Side-chain swaps in a minibinder against a Thomasclavelia SseB protein N-terminal domain-containing protein

Target sequence: MIYNYQNNNDLDSLRDILEYLKSNPVYIITKIKISKKRLLTLSKDEIKFLLENPVSIDNKLYFSIFSKKVSKYCLELKLIDYLKLMKKLNVNAIVIDHNLESRLFLSKDTIEYLKYIIAFK

Starting binder, 66 residues: PSEDARRALERLKRAVERLERGEPPEDDDEAYRMWLALVRLIREFKDDPELHAEAIRAYDNFLRAV

Modelled complex:
């Protein structure tokens, strides 16, 4: 099982992925059609009924995002929005497209670096 | 559990039955309100195993129908 792609080529790929996340919206699966405004006003417990998030993989929790719509109900979010949700859900890692062989895992340390480059210089 | 909560569950069960027969929610706001009400009833009935199970069943039926 491969969760970390970091080496010289993996570091360039990681930087590209982080730039992608900064520049592009992503999708999360919701159980009903819902606006971002309503989602962000819900309590933690209510959000857990709404989302198929976080997901548990090998006993670690990940915030699950998708690069494309993958379900009847998907909500488009930008980086700042899903970082807020991750904080509310107490999840520090991301999995991208976990339903695919091309799935990518972004560790806690990687996400902390991302937060640094968007919030500080 | 309060009598108002029991009545609300019965009202929501009838609304879910309409969805199961193919009568969609009137709008997205109705679907959201039904979802939220069911979630809150599940939490309110947490200490009543029979009503809790009933609320969960209605919620699951609702999710399949929307």
């Amino acid at each position: 099982m491969i969760y970390n792609y970091q080496n010289n080529n993996d570091l360039d790929s990681l930087r590209d992925i982080l730039e992608y996340l900064k520049s592009n919206p992503v999708y999360i699966i919701t159980k009903i059609k819902i606006s971002k405004k309503r989602l962000l006003t819900l309590s933690k417990d209510e959000i857990k009924f709404l989302l198929e998030n976080p997901v548990s993989i090998d006993n670690k929790l990940y915030f699950s995002i998708f690069s494309k719509k993958v379900s009847k109900y998907c909500l488009e979010l930008k980086l700042i929005d899903y970082l807020k949700l991750m904080k509310k859900l107490n999840v520090n890692a991301i999995v991208i497209d976990h339903n695919l062989e091309s799935r990518l895992f972004l560790s806690k340390d990687t996400i902390e670096y991302l937060k640094y480059i968007i919030a500080f210089k | 559990p309060s009598e108002d909560a029991r009545r609300a569950l019965e009202r929501l069960k009838r609304a879910v039955e309409r969805l199961e027969r193919g009568e969609p929610p009137e709008d997205d706001d109705e679907a959201y309100r039904m979802w939220l009400a069911l979630v809150r009833l599940i939490r309110e009935f947490k200490d009543d195993p029979e009503l809790h199970a009933e609320a969960i069943r209605a919620y699951d039926n609702f999710l399949r129908a929307v």

The site on the target combined nonpolar residues (Ile32, Ile34, Leu42, Phe49 and Leu50) with basic ones (Lys31, Lys33, Arg38 and Lys72), the acidic pair Asp45 and Glu46, and Tyr73. The binder met it with its second and third helices and its C-terminal residue, with Trp35 lying against the target's Ile32, Leu42, Glu46, Phe49 and Leu50. All structures and binding effects described here are model predictions, and experiments might show otherwise.

The first candidate was D28E/F62R. The binder's Asp28 had rested against the target's Lys33 and formed a salt bridge with it, while Phe62 lay against the target's Ile32. Predicted binding was much weaker than for the starting design, and no reliable bound arrangement emerged. Glutamate keeps the charge with a longer reach, whereas arginine puts a charge beside a nonpolar residue. Either change could have been responsible.

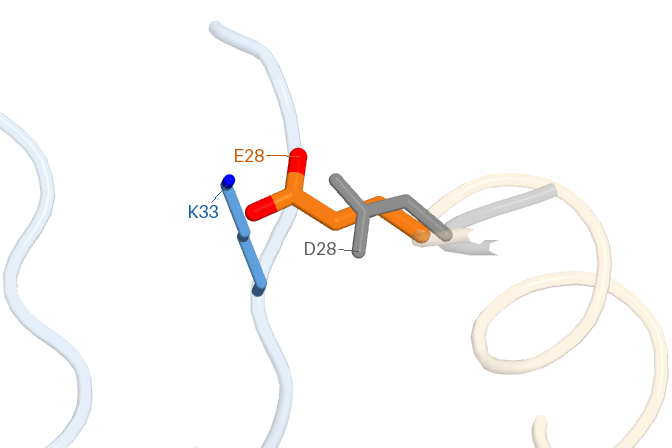
D28E near the target's Lys33, overlaid on the earlier pose, with the old side chain gray, the new one orange and target residues blue. Only one of the repeated predictions is pictured each time, with dashes for its possible hydrogen bonds; only those that persist from model to model count as bonds in the text.

Y32F removed the hydroxyl from the binder's Tyr32, which had touched the target's Ile34 and Arg38. The swap was predicted to improve binding, and this became the best design so far. Phe32 kept those contacts and also reached the target's Leu42. Without a polar tip, the ring probably settled more easily into this largely nonpolar patch.

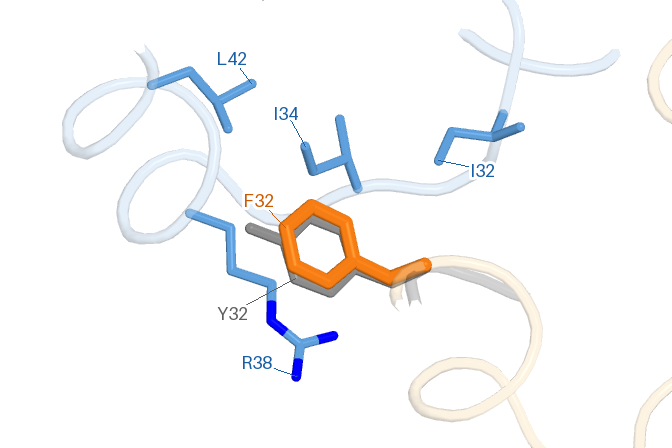
Y32F with the target's Ile32, Ile34, Arg38 and Leu42.

Y59H, made on the Phe32 design, altered a third-helix tyrosine that had leaned on the target's Phe49 and hydrogen-bonded to its backbone. Predicted affinity decreased sharply. His59 only grazed Phe49, and the hydrogen bond was gone. Elsewhere, the binder's Phe62 left the target's Ile32, and its Arg43 pressed against Glu46 but lost a salt bridge to Asp45 that the Phe32 design had made. Histidine was probably too short to stand in for tyrosine's ring and hydroxyl.

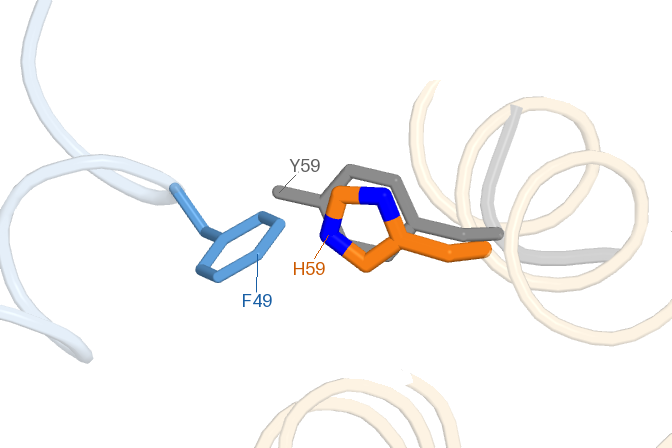
Y59H beside the target's Phe49.

Next came D28N, which replaced the aspartate paired with the target's Lys33 by a neutral amide. This candidate was expected to be a far weaker binder than the best design so far. Asn28 still lay against Lys33, but the salt bridge had disappeared. Because the two side chains are nearly the same size, the result pointed to the negative charge as the useful feature.

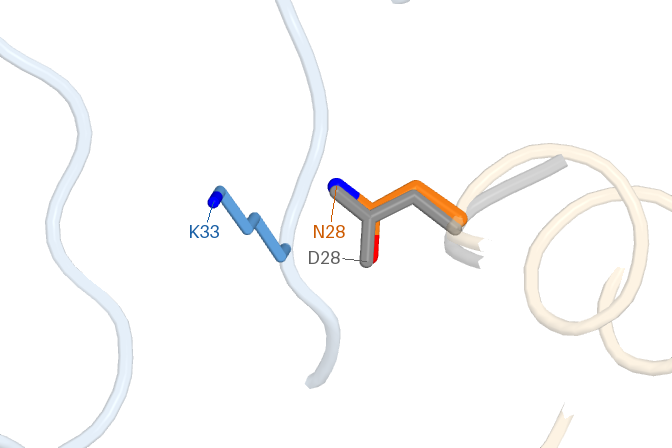
D28N beside the target's Lys33.

R40P put proline in the binder's second helix, where Arg40 had formed a salt bridge with the target's Glu46. The swap was computed to be strongly unfavorable, and the binder could not be placed with confidence. Proline removes the charge and also lacks the backbone hydrogen that a helix needs, so a lost pairing and a distorted helix were both plausible causes.

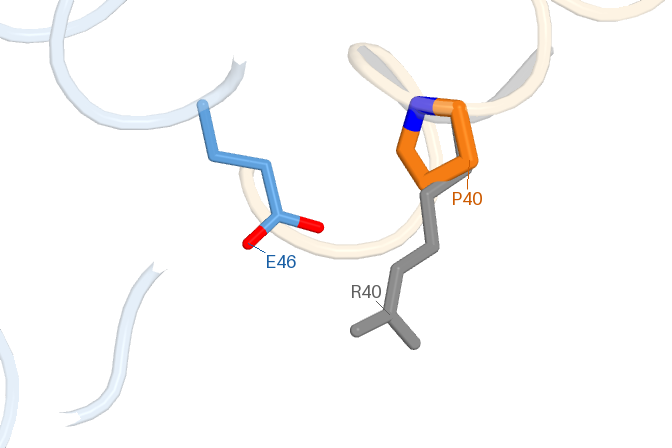
R40P near the target's Glu46, superimposed on the earlier pose.

Y59M/L63R changed the binder's third helix at Tyr59, the partner of the target's Phe49, and at Leu63, which had rested on the target's Lys31. Predicted binding was far weaker, with no dependable model of the complex. Methionine cannot supply tyrosine's hydroxyl, and arginine would bring a positive charge close to a lysine. Their separate effects remained unknown.

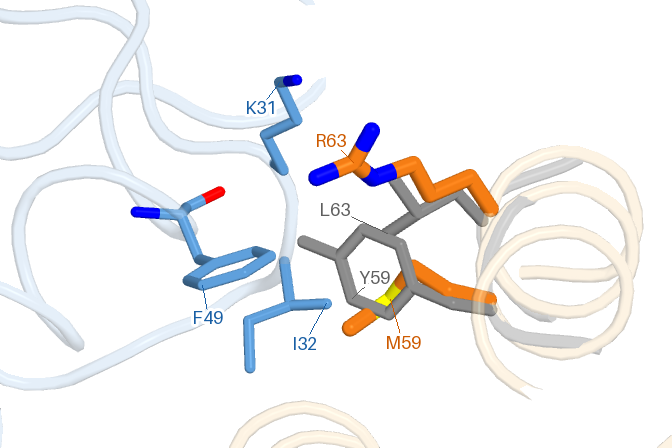
Y59M/L63R laid onto the earlier pose, with the target's Lys31, Ile32 and Phe49.

In R40I/F62Y, the binder residues replaced were the arginine paired with the target's Glu46 and the phenylalanine against its Ile32. Together the swaps were predicted to impair binding severely. Tyr62 still touched Ile32, but Ile40 made no lasting contact. The binder's Leu36 also came away from Glu46, and its Arg43 lost the bridge to Asp45. The losses clustered at the target's acidic pair, which suggested a cost from removing Arg40, although the added hydroxyl could have contributed.

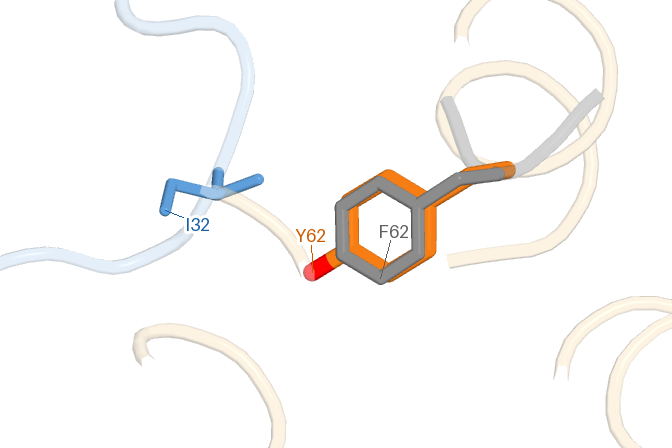
F62Y beside the target's Ile32.

V39F enlarged a second-helix valine that had sat against the target's Glu46 and Phe49. Predicted affinity fell steeply. Phe39 kept those neighbors and added the target's Asp45, but the binder's Trp35 lost contact with Leu42, and its Arg43 lost the salt bridge to Glu46. The ring probably took more room than was available, gaining a contact of its own while displacing others.

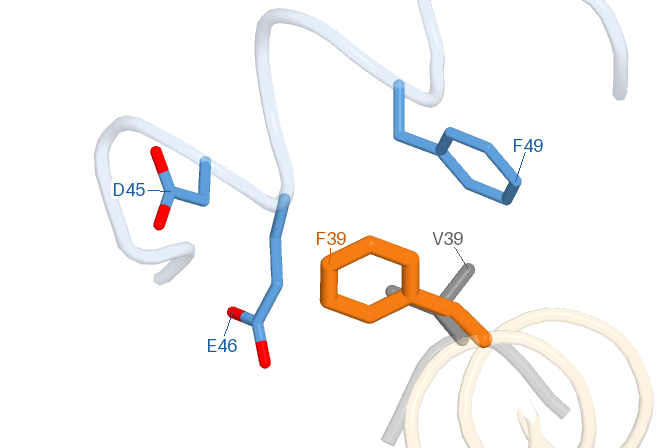
V39F with the target's Asp45, Glu46 and Phe49.

D29P/L63F replaced the binder's Asp29, which had made a salt bridge with the target's Arg38, and Leu63, the neighbor of the target's Lys31. The pair was computed to be highly unfavorable and left the binder's position uncertain. Proline can be tolerated near the start of a helix, but it cannot pair with arginine. The bulkier ring at 63 may also have fitted poorly.

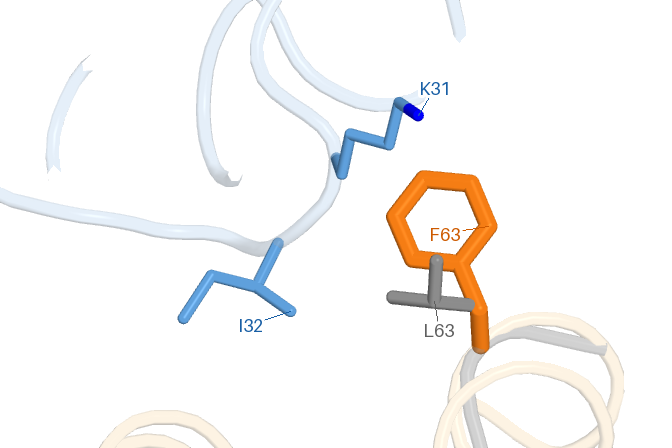
L63F overlaid on the earlier pose, near the target's Lys31 and Ile32.

The candidate D29Y/V66W placed aromatic residues at the binder's Asp29, paired with the target's Arg38, and at its terminal Val66, whose backbone had hydrogen-bonded to the target's Lys72. It was expected to be a much weaker binder, and no convincing complex was obtained. Tyrosine gave up the charge facing Arg38. Tryptophan could in principle keep a backbone bond, but its bulk might have shifted the end of the chain.

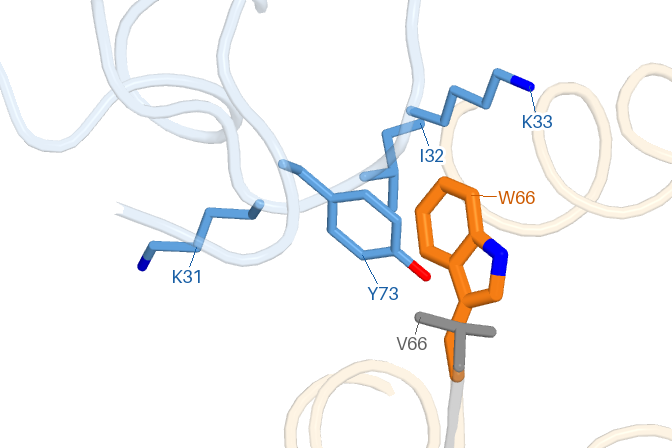
V66W superimposed on the earlier pose, with the target's Lys31, Ile32, Lys33 and Tyr73.

F32N exchanged the binder ring that had touched the target's Ile34, Arg38 and Leu42 for a small polar side chain. Predicted binding became far weaker, and the model found no trustworthy placement. Asparagine would cover little of that surface and bring an amide beside nonpolar residues. Together with the tyrosine comparison, this suggested that the position suited a large side chain without polar groups.

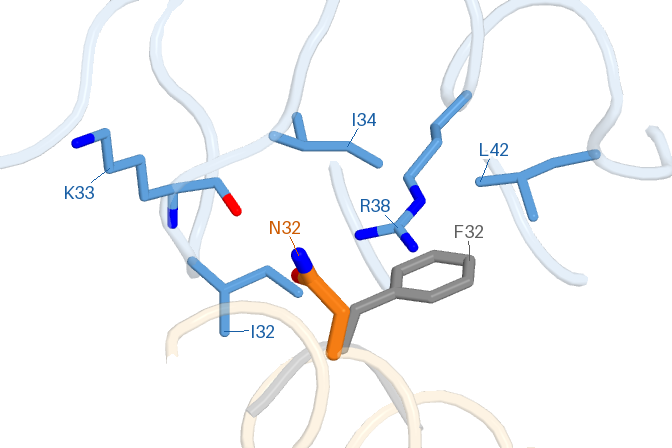
F32N laid onto the earlier pose, with the target's Ile32, Lys33, Ile34, Arg38 and Leu42.

D29W/R43N changed the binder's Asp29, salt-bridged to the target's Arg38, and its Arg43, salt-bridged to the target's Asp45 and Glu46. A large decrease in affinity was predicted, with the bound arrangement unresolved. Removing complementary charges at both ends of the second helix may have loosened its hold, but the cost could not be divided between the swaps.

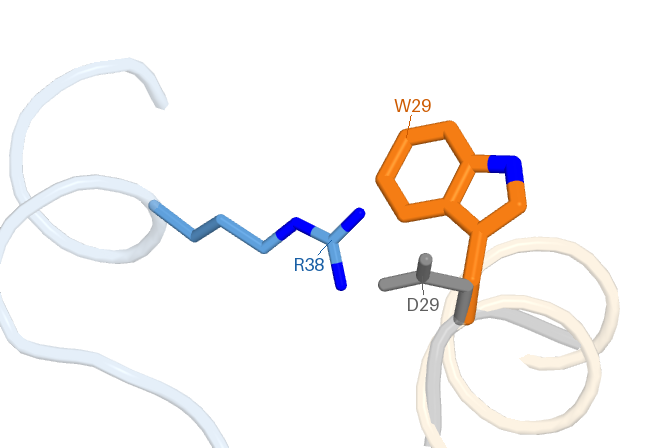
D29W near the target's Arg38, overlaid on the earlier pose.

F32Y/V66D restored tyrosine at the binder position facing the target's Ile34, Arg38 and Leu42, and made an acid of the valine whose backbone met Lys72. The combination was predicted to impair binding greatly and gave no reliable pose. Tyrosine had already compared unfavorably with phenylalanine, yet the starting design had held a pose with it. Asp66 therefore probably added to the loss, despite the nearby lysines, though it was never tried alone.

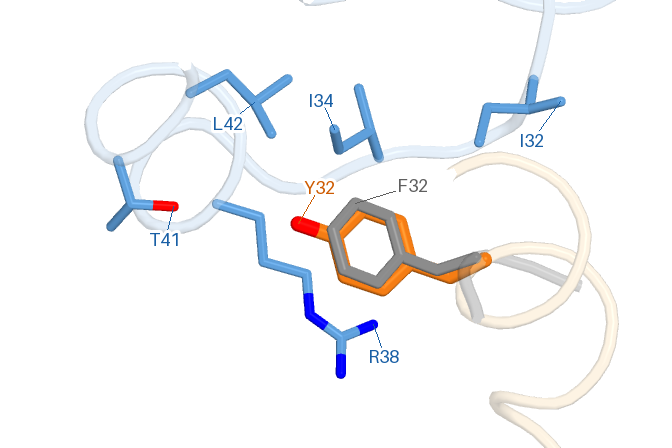
F32Y superimposed on the earlier pose, with the target's Ile32, Ile34, Arg38, Thr41 and Leu42.

L36G removed the side chain of a second-helix leucine that, in the best design so far, lay against the target's Glu46. This was computed to be very unfavorable, and the binder's placement became doubtful. Glycine leaves a gap at the interface and tends to destabilize helices, so the damage may have extended to neighboring binder residues such as Trp35.

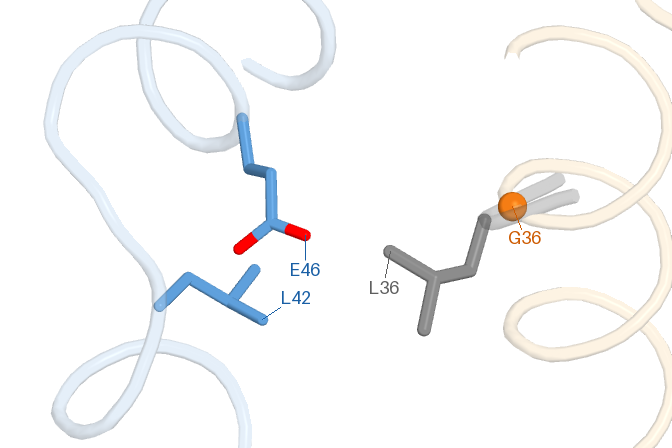
L36G with the target's Leu42 and Glu46.

D28G stripped away the binder aspartate that had both touched and paired with the target's Lys33. Predicted binding was much weaker. Gly28 had no consistent contact with the target. Asparagine had kept the contact and also fared badly, so the missing charge was the simplest explanation shared by both swaps.

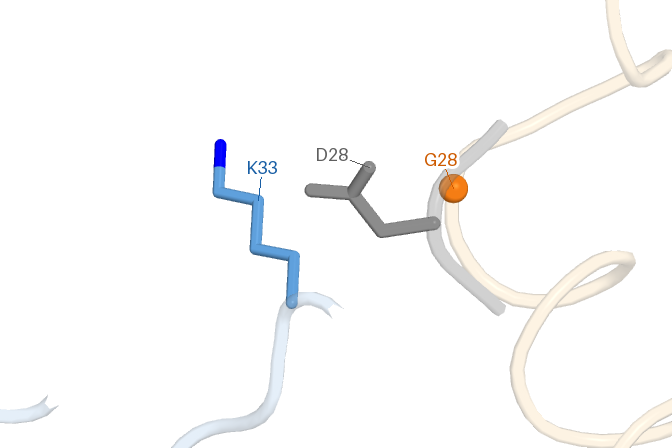
D28G near the target's Lys33.

R43L/E50D replaced the binder's Arg43, the salt-bridge partner of the target's Asp45 and Glu46, and shortened Glu50, a third-helix residue with no persistent target contact. Predicted affinity increased, and this became the best design so far, carrying Phe32 with it. Leu43 rested against the target's Asp45 and Phe49, while the binder's Trp35 no longer touched Glu46. Asp50, like its predecessor, made no lasting contact. Nonpolar contact with Phe49 may have been worth more than exposed salt bridges, which compete with water, but an indirect benefit from Asp50 could not be excluded.

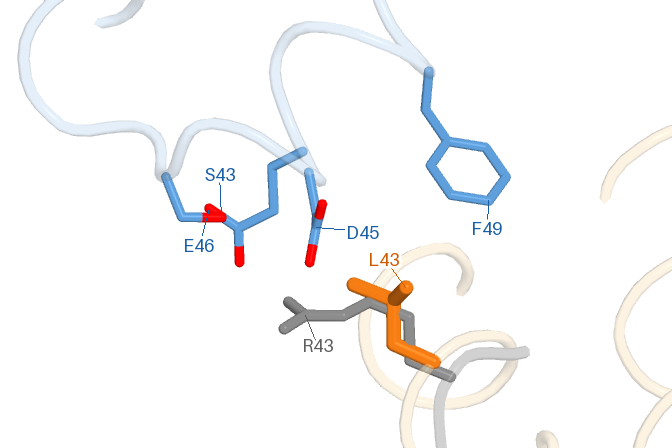
R43L with the target's Ser43, Asp45, Glu46 and Phe49.

I42T/L43N, made on that new design, introduced polar residues where the binder's Ile42 had touched the target's Phe49 and its Leu43 had touched Asp45 and Phe49. The candidate was expected to be a far weaker binder. Neither new residue stayed in contact with the target. The binder's Trp35 regained Glu46, but Leu36 and Val39 lost it, and Tyr59 lost its hydrogen bond to the Phe49 backbone. Thinning the nonpolar cover around Phe49 probably let this whole side of the interface shift.

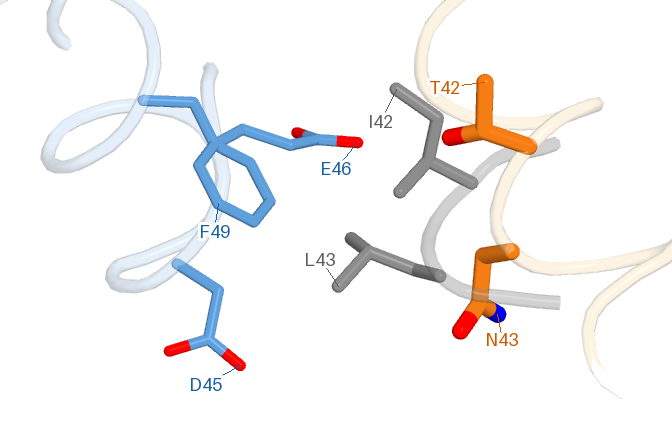
I42T/L43N with the target's Asp45, Glu46 and Phe49.

D29Y/I42M changed the binder aspartate paired with the target's Arg38 and the isoleucine against its Phe49. Predicted binding weakened markedly, and no bound arrangement could be trusted. Methionine is nonpolar but more flexible than isoleucine, while tyrosine lacks the negative charge. Every candidate that replaced Asp29 had fared badly, which suggested that its salt bridge mattered, although each had carried another swap.

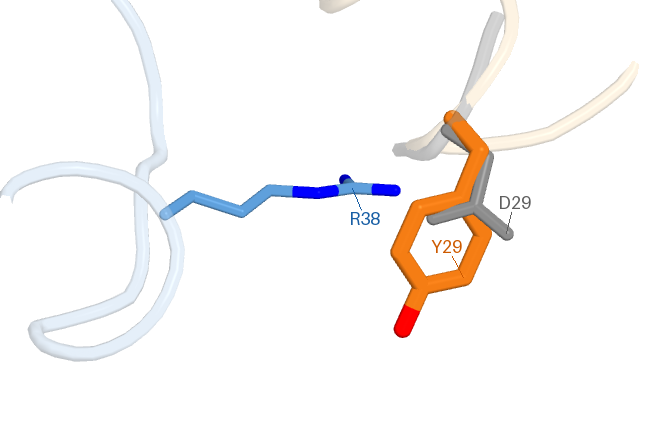
D29Y near the target's Arg38, laid onto the earlier pose.

The best design overall was Y32F/R43L/E50D. It had a confidently modelled interface and was expected to be a far stronger binder than the starting design.

Final binder sequence: PSEDARRALERLKRAVERLERGEPPEDDDEAFRMWLALVRLILEFKDDPDLHAEAIRAYDNFLRAV

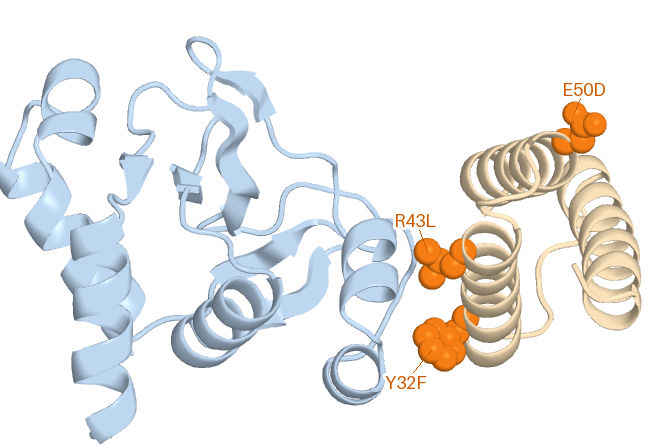
The final complex, with the target pale blue, the binder pale orange and the side chains changed by Y32F/R43L/E50D as orange spheres.

For this target, the predictions favored a nonpolar center bordered by matching charges. Binder position 32 suited phenylalanine against the target's Ile34, Arg38 and Leu42, better than tyrosine and far better than asparagine. The target's Phe49 was best served by a compact Val39, nonpolar Ile42 and Leu43, and Tyr59 with its hydrogen bond to the target backbone, although the gain with Leu43 was seen only alongside Asp50. The binder's Trp35 spanned the nonpolar surface but was never varied, and Leu36 supplied contact with the target's Glu46.

At the border, the clearest predicted need was an acid at binder position 28 facing the target's Lys33. Asp29 opposite Arg38 and Arg40 opposite Glu46 also appeared worth keeping, on less direct evidence. The binder's Phe62, Leu63 and Val66 met the target's Ile32, Lys31 and Lys72, respectively, but were changed only in pairs with other residues, leaving their own requirements uncertain. The predictions argued against neutralizing position 28, a bulky ring at 39, histidine at 59, small polar residues at 32 or together at 42 and 43, and glycine or proline within the second helix.